# Substitutions in a nanobody against an HPr family protein

The target is an HPr family phosphocarrier protein from Ligaoa zhengdingensis.

Target sequence: MKQKSIVLEAPCDIYNSRARDLHYAIQESGGEVFIEKLSSHKSCRGTHLLPILSLGIEKGDQIRLSTSDGHTDLPDLVRVLYQ

Starting nanobody, numbered sequentially along the chain: EVQLQESGGGLVQAGGSLRLSCAASGSISRYFELGWYRQAPGKQREVVAVIIKGGGKAYVDSVKGRFTISRDNAKNTVYLQMNSLKPEDTAVYYCNVVLGRSGSGDEWGKGTLVTVSS

The two are predicted to dock like this:
């Protein structure tokens, strides 16, 4: 199974409601999605909200979203971050 | 809806550069997302790069630092500058626009072939 990943500059701080929105979108995808803050090399699974908050992602941070699930559309997750 | 026509594909040696253009038949400024996707023979179509209304960009990991997506709203054109090309970049490249934030209202071009020889 091919690993897919997308890299972007965070358009917002990923706290509170934005972290929740990302978490819910990942849950709805049904796939395994990992979120990484590149400067710290910290990553987590997006299936749990508290780990996402713990990454401490601020606007402008470089982040990576990854999945090995062929049906997870990474651009959909990127769009969630642009509210 | 808009019609999309890609151009700029062709044969290039590894390490070379190409610039893809996608001309739209109407305004692209109202679309939430513009993107480039590619499909290699026998593989699923995959995202290469997207540009979001407001200027944010995202790239697949394998092209980050080598490819640059851009747009010219006055010319209704989206571009993909591809540098340091590798044989694994060989694919048909498709332009895509997405009207809504939910992913609704998308349109696709017919594709342009990029072949990178070793």
């Amino acid at each position: 199974m091919k690993q897919k990943s997308i890299v972007l500059e965070a358009p917002c701080d990923i706290y509170n409601s934005r972290a929740r929105d990302l978490h819910y979108a990942i849950q709805e995808s049904g796939g395994e999605v990992f979120i990484e803050k590149l400067s710290s090399h910290k990553s987590c699974r997006g299936t749990h909200l508290l780990p996402i908050l713990s990454l401490g992602i601020e606007k402008g941070d470089q982040i990576r979203l990854s999945t090995s699930d062929g049906h997870t559309d990474l651009p959909d997750l990127v769009r969630v971050l642009y509210q | 809806e808009v019609q999309l026509q890609e151009s700029g594909g062709g044969l290039v040696q590894a390490g070379g550069s190409l610039r893809l253009s996608c001309a739209a038949s109407g305004s692209i400024s109202r679309y939430f997302e513009l993107g480039w996707y590619r499909q290699a023979p026998g593989k699923q179509r995959e995202v290469v790069a997207v540009i979001i209304k407001g200027g944010g960009k995202a790239y697949v990991d394998s092209v980050k630092g080598r490819f640059t997506i851009s747009r010219d709203n006055a010319k209704n054109t989206v571009y993909l500058q591809m540098n340091s090309l590798k044989p694994e970049d060989t694919a048909v490249y498709y332009c895509n626009v997405v009207l809504g934030r939910s992913g609704s209202g998308d349109e696709w071009g017919k594709g342009t072939l990029v072949t990178v020889s070793s």

All structures and outcomes here are computed rather than measured, so real binding may differ.

## Asp106 to Gln

The binder's Asp106, in CDR3, has no lasting contact with the target. Does replacing it with neutral Gln matter?

Result: Predicted affinity increases, and this variant becomes the parent, the design on which further substitutions are made. Gln106 makes no lasting contact either, so direct contacts do not explain the gain.

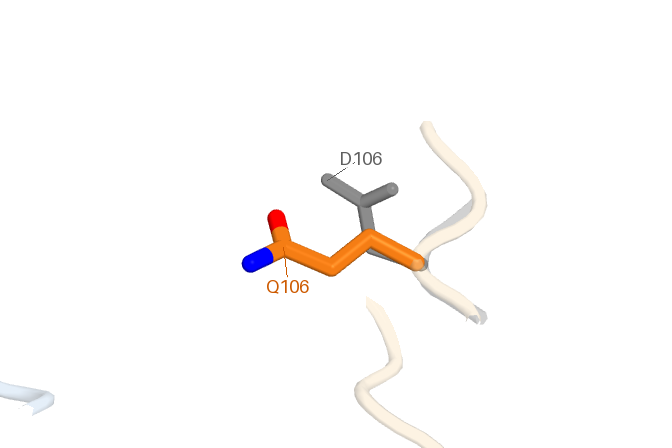
Asp106 to Gln, with the old side chain gray, the new one orange, and no target residue (blue in the close-ups) near enough to draw. In every panel, a dashed line is a polar contact in that particular model; the discussion ignores those that don't recur across predictions.

## Gly56 to Met

Gly56, in the binder's CDR2, only grazes the target's Tyr82. What does a long, nonpolar Met do here?

Result: The variant is expected to be a much weaker binder. Met56 rests against the target's Leu8 and Tyr82, but the binder's Ala58 loses contact with target Val78. The added bulk may displace the loop, or the backbone may need glycine's flexibility.

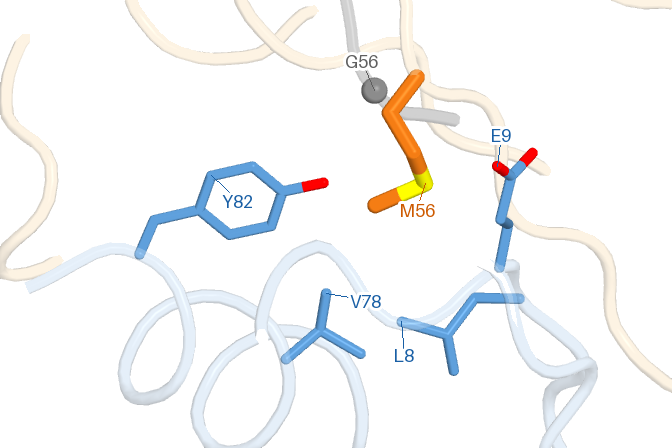
Gly56 to Met, with target Leu8, Glu9, Val78 and Tyr82.

## Ile52 to Asp

The binder's Ile52, also in CDR2, lies against target Tyr82. How does Asp fare in its place?

Result: Computed binding goes down sharply, and no reliable bound arrangement emerges. A short, charged side chain is probably a poor replacement for a hydrocarbon beside an aromatic ring.

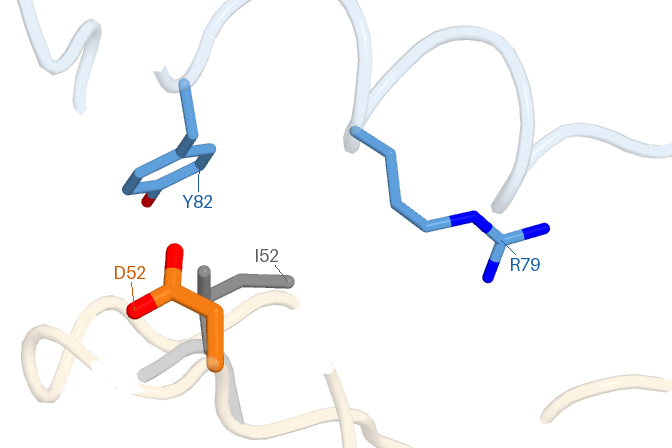
Ile52 to Asp, overlaid on the parent's pose, with target Arg79 and Tyr82.

## Ser102 to Arg

In CDR3, the binder's Ser102 brushes the target's Asp76 and Arg79. What follows from a long, positively charged Arg?

Result: Predicted affinity is about the same, and the parent stays. Arg102 only skims Arg79 and forms no salt bridge with Asp76, suggesting a position at the fringe of the interface.

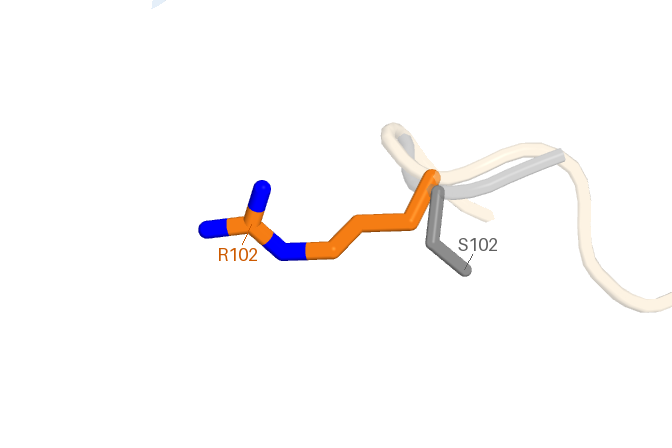
Ser102 to Arg, with no target residue near enough to draw.

## Tyr59 to Asn

The binder's Tyr59, in CDR2, forms a backbone-to-backbone hydrogen bond with Val7 on a target strand. Can the smaller Asn take its place?

Result: The variant is predicted to bind more weakly. The hydrogen bond survives, so the contacts leave the loss unexplained. A large, mostly nonpolar side chain may support this stretch of backbone better than a small polar one.

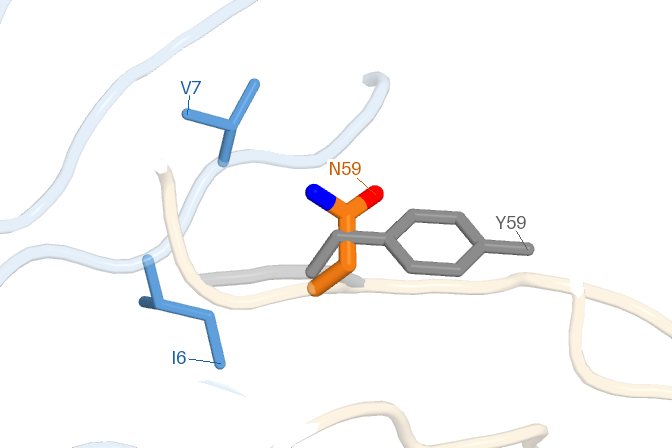
Tyr59 to Asn, with target Ile6 and Val7.

## Phe32 to Thr, Arg101 to Tyr and Gly103 to Leu

The binder's Phe32, in CDR1, leans on target Arg79, which Gly103 in CDR3 grazes. Its Arg101 hydrogen-bonds through its own backbone to Arg79, bonds to the backbone of target Val80 and Tyr82, and touches Gln83. What happens with Thr32, Tyr101 and Leu103 together?

Result: The combination is computed to be strongly unfavorable, and its placement on the target is uncertain. All three positions border Arg79, so the fit around it may be disrupted, but no single substitution can be blamed.

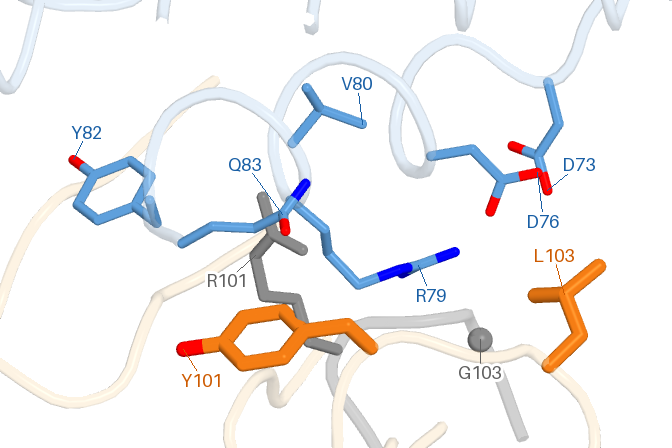
Arg101 to Tyr and Gly103 to Leu, with target residues including Arg79, Val80, Tyr82 and Gln83.

## Arg101 to Tyr

The binder's Arg101 engages target Arg79, Val80, Tyr82 and Gln83. What does Tyr do here on its own?

Result: Computed binding hardly changes, and the parent is retained. Tyr101 keeps the backbone bond to Arg79 and the Gln83 contact but loses the bonds to Val80 and Tyr82. Binder Val98 now meets Arg79, while binder Lys43 nears the like-charged target Lys2. The previous variant's loss therefore probably involves Thr32 or Leu103.

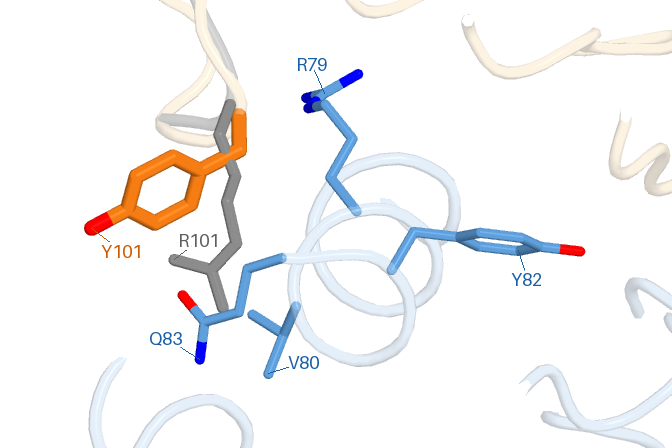
Arg101 to Tyr, with target Arg79, Val80, Tyr82 and Gln83.

## Gly56 to Asp, Gly100 to Pro and Gly103 to Val

The binder's Gly56 skims target Tyr82, while Gly100 and Gly103 in CDR3 skim Arg79. How do Asp, Pro and Val at these respective positions affect the design?

Result: Predicted affinity decreases greatly, with no dependable binding pose. Glycine permits backbone angles that other residues resist, especially proline and valine, so either loop may be distorted.

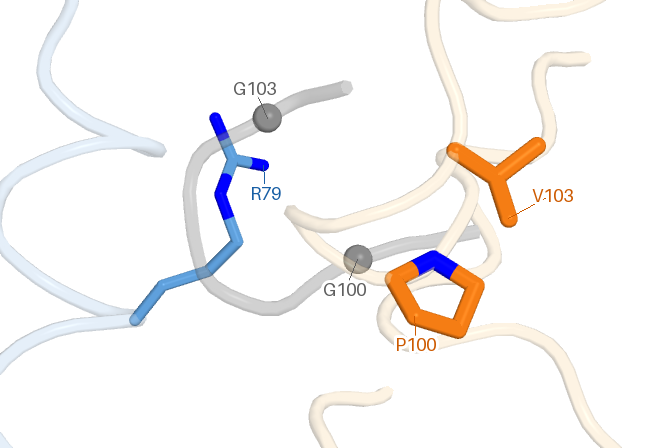
Gly100 to Pro and Gly103 to Val, overlaid on the parent's pose, with target Arg79.

## Phe32 to Tyr and Gly56 to Leu

The binder's Phe32 contacts target Arg79, and Gly56 lies just within reach of Tyr82. What comes of Tyr at 32 and Leu at 56?

Result: This variant is expected to be a far weaker binder and cannot be placed reliably on the target. Leu56 is a plausible cause, given the result with Met56, though Tyr32's added hydroxyl may also contribute.

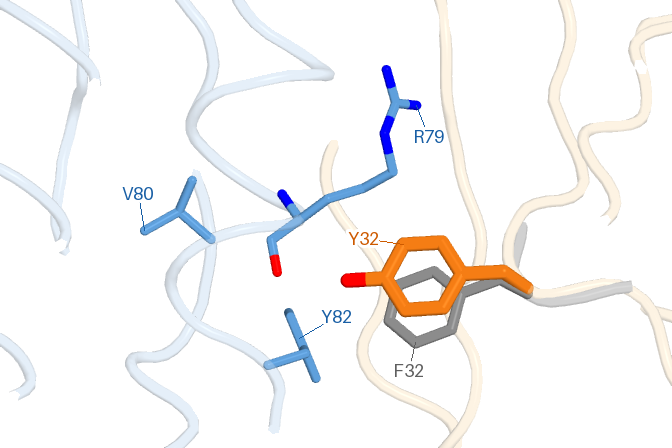
Phe32 to Tyr, overlaid on the parent's pose, with target Arg79, Val80 and Tyr82.

## Tyr59 to His, Ser102 to Thr and Gly103 to Ile

The binder's Tyr59 pairs with the backbone of target Val7. Ser102 lightly touches target Asp76 and Arg79, and Gly103 brushes Arg79. How do His59, Thr102 and Ile103 compare?

Result: Computed binding goes down a long way. His59 keeps the backbone bond, Thr102 has no stable contact, and Ile103 still only brushes Arg79. The binder's framework Val47 also loses target Ile6. A more polar ring at 59 or a stiffer CDR3 could be responsible.

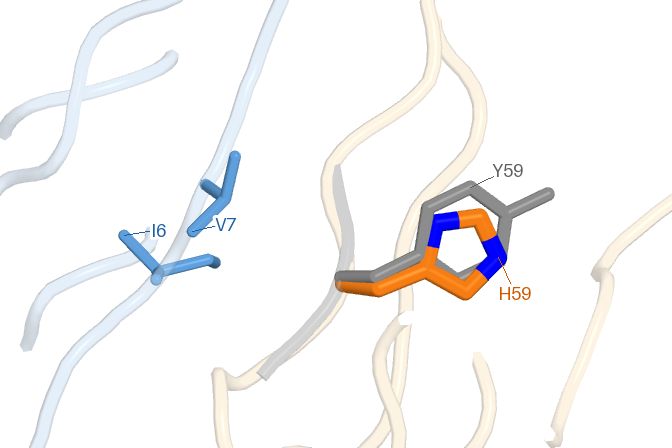
Tyr59 to His, with target Ile6 and Val7.

## Ser102 to Asp

The binder's Ser102 sits at the edge of target Asp76 and Arg79. Does a negative charge here make a difference?

Result: Predicted affinity is essentially unchanged, so the parent stands. Asp102 makes no persistent contact, even with the oppositely charged Arg79. With either charge tolerated, this side chain probably faces solvent.

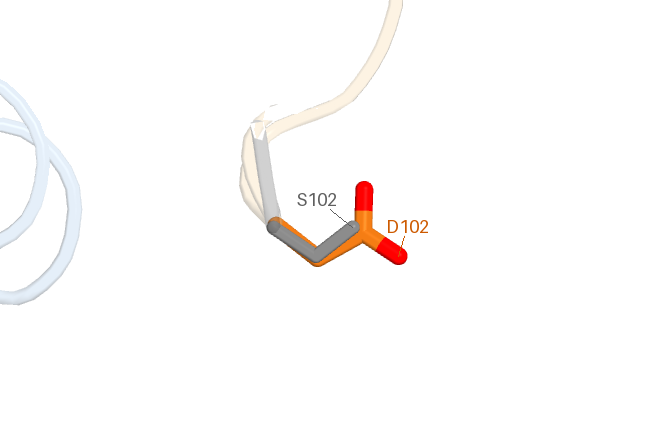
Ser102 to Asp, with no target residue near enough to draw.

## Tyr59 to Arg

The binder's Tyr59 is hydrogen-bonded to target Val7 through the backbone. How does Arg, large but charged, behave here?

Result: The substitution is computed to be unfavorable, although the backbone bond remains. Taken with Asn59, this suggests that size alone is insufficient and that very polar side chains are ill suited beside the target's Ile6 and Val7.

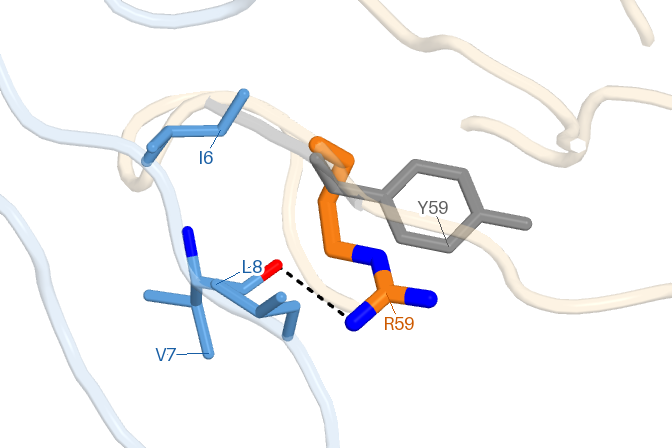
Tyr59 to Arg, with target Ile6, Val7 and Leu8.

## Tyr59 to Phe

Phe keeps the ring of the binder's Tyr59, the partner of target Val7, but lacks its hydroxyl. Does that group matter?

Result: Computed binding stays about level, and the parent is kept. The backbone bond persists, and binder Arg101 gains a packing contact with target Val80. The hydroxyl appears dispensable, consistent with a preference for nonpolar bulk.

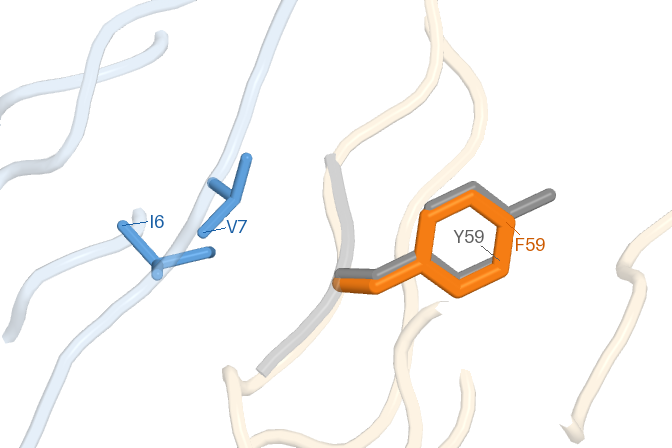
Tyr59 to Phe, with target Ile6 and Val7.

## Phe32 to Asp

The binder's Phe32 rests against the positively charged target Arg79. What happens when Asp offers the opposite charge instead of a ring?

Result: The variant is predicted to bind much more weakly. Asp32 has no lasting target contact. Binder Arg101 leaves target Gln83 for Asp76 and a salt bridge with Glu28, and binder Ile52 picks up target Val78. The ring probably gives Arg79 a broad surface to lie on, which a short carboxylate cannot supply.

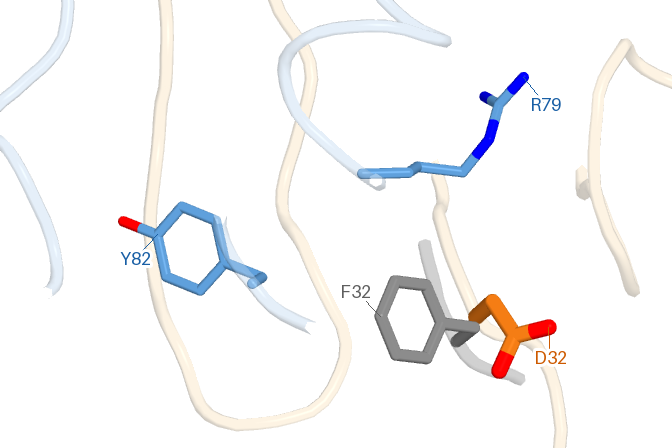
Phe32 to Asp, with target Arg79 and Tyr82.

## Gly56 to Ile, Ser102 to Gly and Gly103 to Ser

The binder's Gly56 grazes target Tyr82, Ser102 grazes Asp76 and Arg79, and Gly103 grazes Arg79. What is the effect of Ile56 with the two CDR3 residues swapped?

Result: Predicted affinity decreases steeply, and no trustworthy complex is found. Ile56 may crowd CDR2 as Met seems to, but a cost from the swap cannot be excluded.

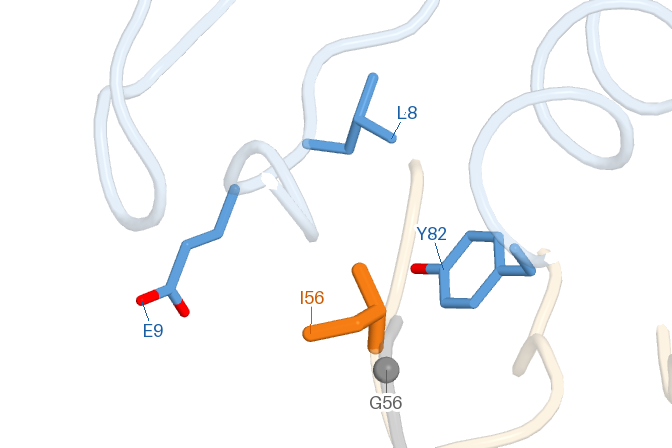
Gly56 to Ile, with target Leu8, Glu9 and Tyr82.

## Tyr59 to Phe and Ser102 to Tyr

The binder's Tyr59 bonds to target Val7, while Ser102 lightly touches Asp76 and Arg79. What does pairing Phe59 with Tyr102 do?

Result: The variant is expected to bind about as well as the parent, which stays. Phe59 holds the backbone bond, and Tyr102 finds no lasting partner. Binder Val98 gains target Arg79, and binder Arg101 trades packing with Gln83 for Val80. Position 102 again looks permissive.

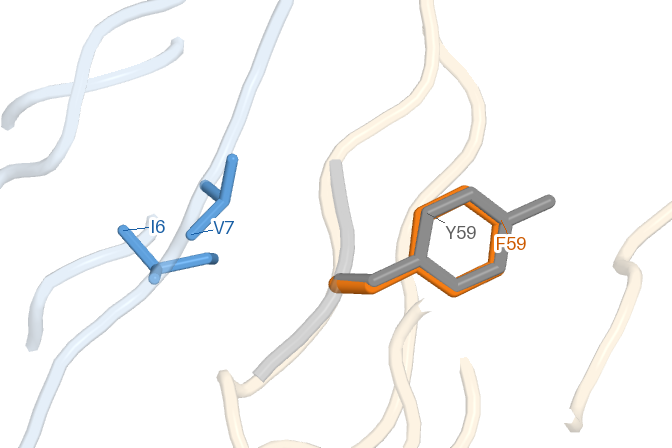
Tyr59 to Phe, with target Ile6 and Val7.

## Ile52 to Met and Gly100 to Asn

The binder's Ile52 lies against target Tyr82, and Gly100 skims Arg79. How do Met52 and Asn100 fare together?

Result: Computed binding goes up, making this the new parent. Met52 reaches both Tyr82 and Arg79, while Asn100 still only skims Arg79. Target Gln83 now packs with binder Phe32 instead of Arg101, binder Val98 meets Arg79, and binder Lys43 approaches the like-charged target Lys2. Flexible, nonpolar Met may fit this patch better, but neither substitution is tested alone.

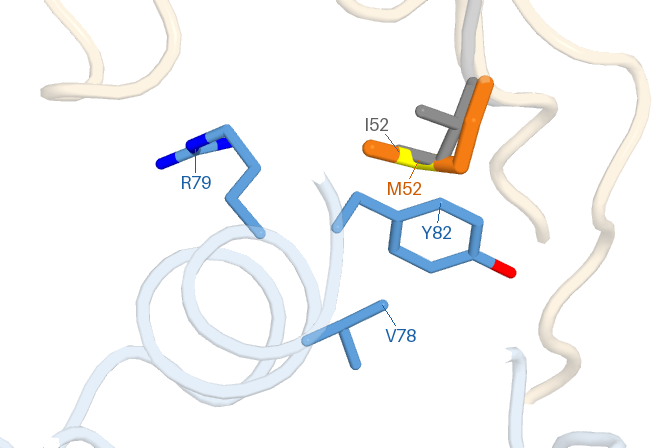
Ile52 to Met, with target Val78, Arg79 and Tyr82.

## Glu33 to Gln, Ala58 to Ile and Tyr59 to Ile

The binder's Glu33, in CDR1, presses against target Arg79 and forms a salt bridge with it. In CDR2, Ala58 touches target Ile6 and Val78, and Tyr59 bonds to Val7. What results from Gln33, Ile58 and Ile59?

Result: The variant is predicted to bind more tightly and is carried forward. Gln33 hydrogen-bonds to Arg79 in place of the salt bridge. Ile58 contacts Ile6 and Tyr82, and Ile59 adds packing against Val7 to its backbone bond. The binder's framework Tyr37 now touches and hydrogen-bonds to target Asp73.

Meanwhile, binder Val47 loses Ile6, Val98 loses Arg79, and Arg101 loses a bond to the Arg79 backbone. Branched, nonpolar isoleucines plausibly suit pairing with the target's strand, though credit belongs to the three substitutions jointly.

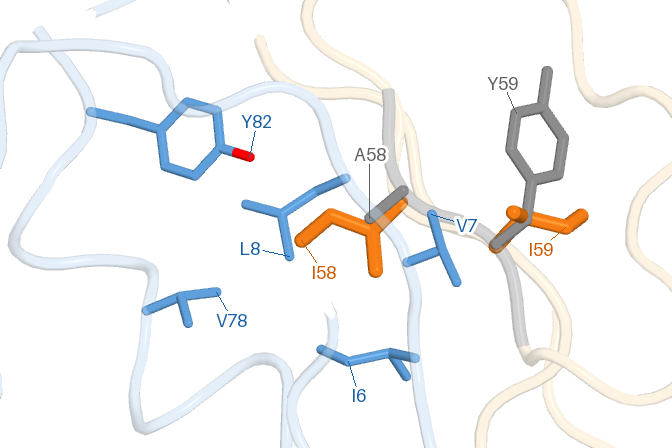
Ala58 to Ile and Tyr59 to Ile, with target Ile6, Val7, Leu8, Val78 and Tyr82.

## What this target wants from a binder

That last variant is the best overall. It carries Gln33, Met52, Ile58, Ile59, Asn100 and Gln106, has a confidently modelled interface, and is expected to be a much stronger binder than the starting design.

Final sequence: EVQLQESGGGLVQAGGSLRLSCAASGSISRYFQLGWYRQAPGKQREVVAVIMKGGGKIIVDSVKGRFTISRDNAKNTVYLQMNSLKPEDTAVYYCNVVLNRSGSGQEWGKGTLVTVSS

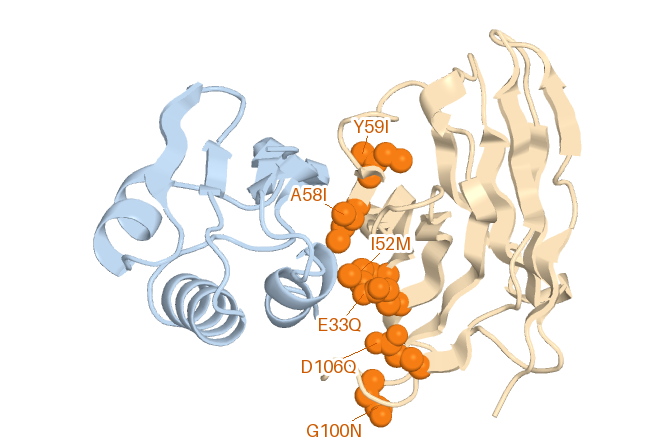
The final complex, with the target pale blue, the binder pale orange and the side chains that differ from the start as orange spheres.

Along the target's strand, the predictions favor backbone pairing with Val7 and largely nonpolar side chains at binder positions 58 and 59. Framework residues complete this surface. The binder's Asp61 hydrogen-bonds to target Ser5 and forms a salt bridge with Arg64, Lys64 lies against Val7, Val47 meets Pro75, and Tyr37 bonds to Asp73. These four are never varied, so their importance is inferred from contacts alone.

Around target Arg79, Tyr82 and Gln83, the predictions favor Phe at binder position 32, a nonpolar residue such as Met at 52, and a hydrogen-bonding partner at 33 that need not be charged. Arg101 bonds to the target's backbone, although Tyr does about as well there, and position 102 accepts varied side chains.

The predictions disfavor Asp at 32 or 52, Asn or Arg at 59, and bulk in place of Gly56. They also lean toward keeping Gly103, since every variant replacing it fares much worse, though always alongside other substitutions.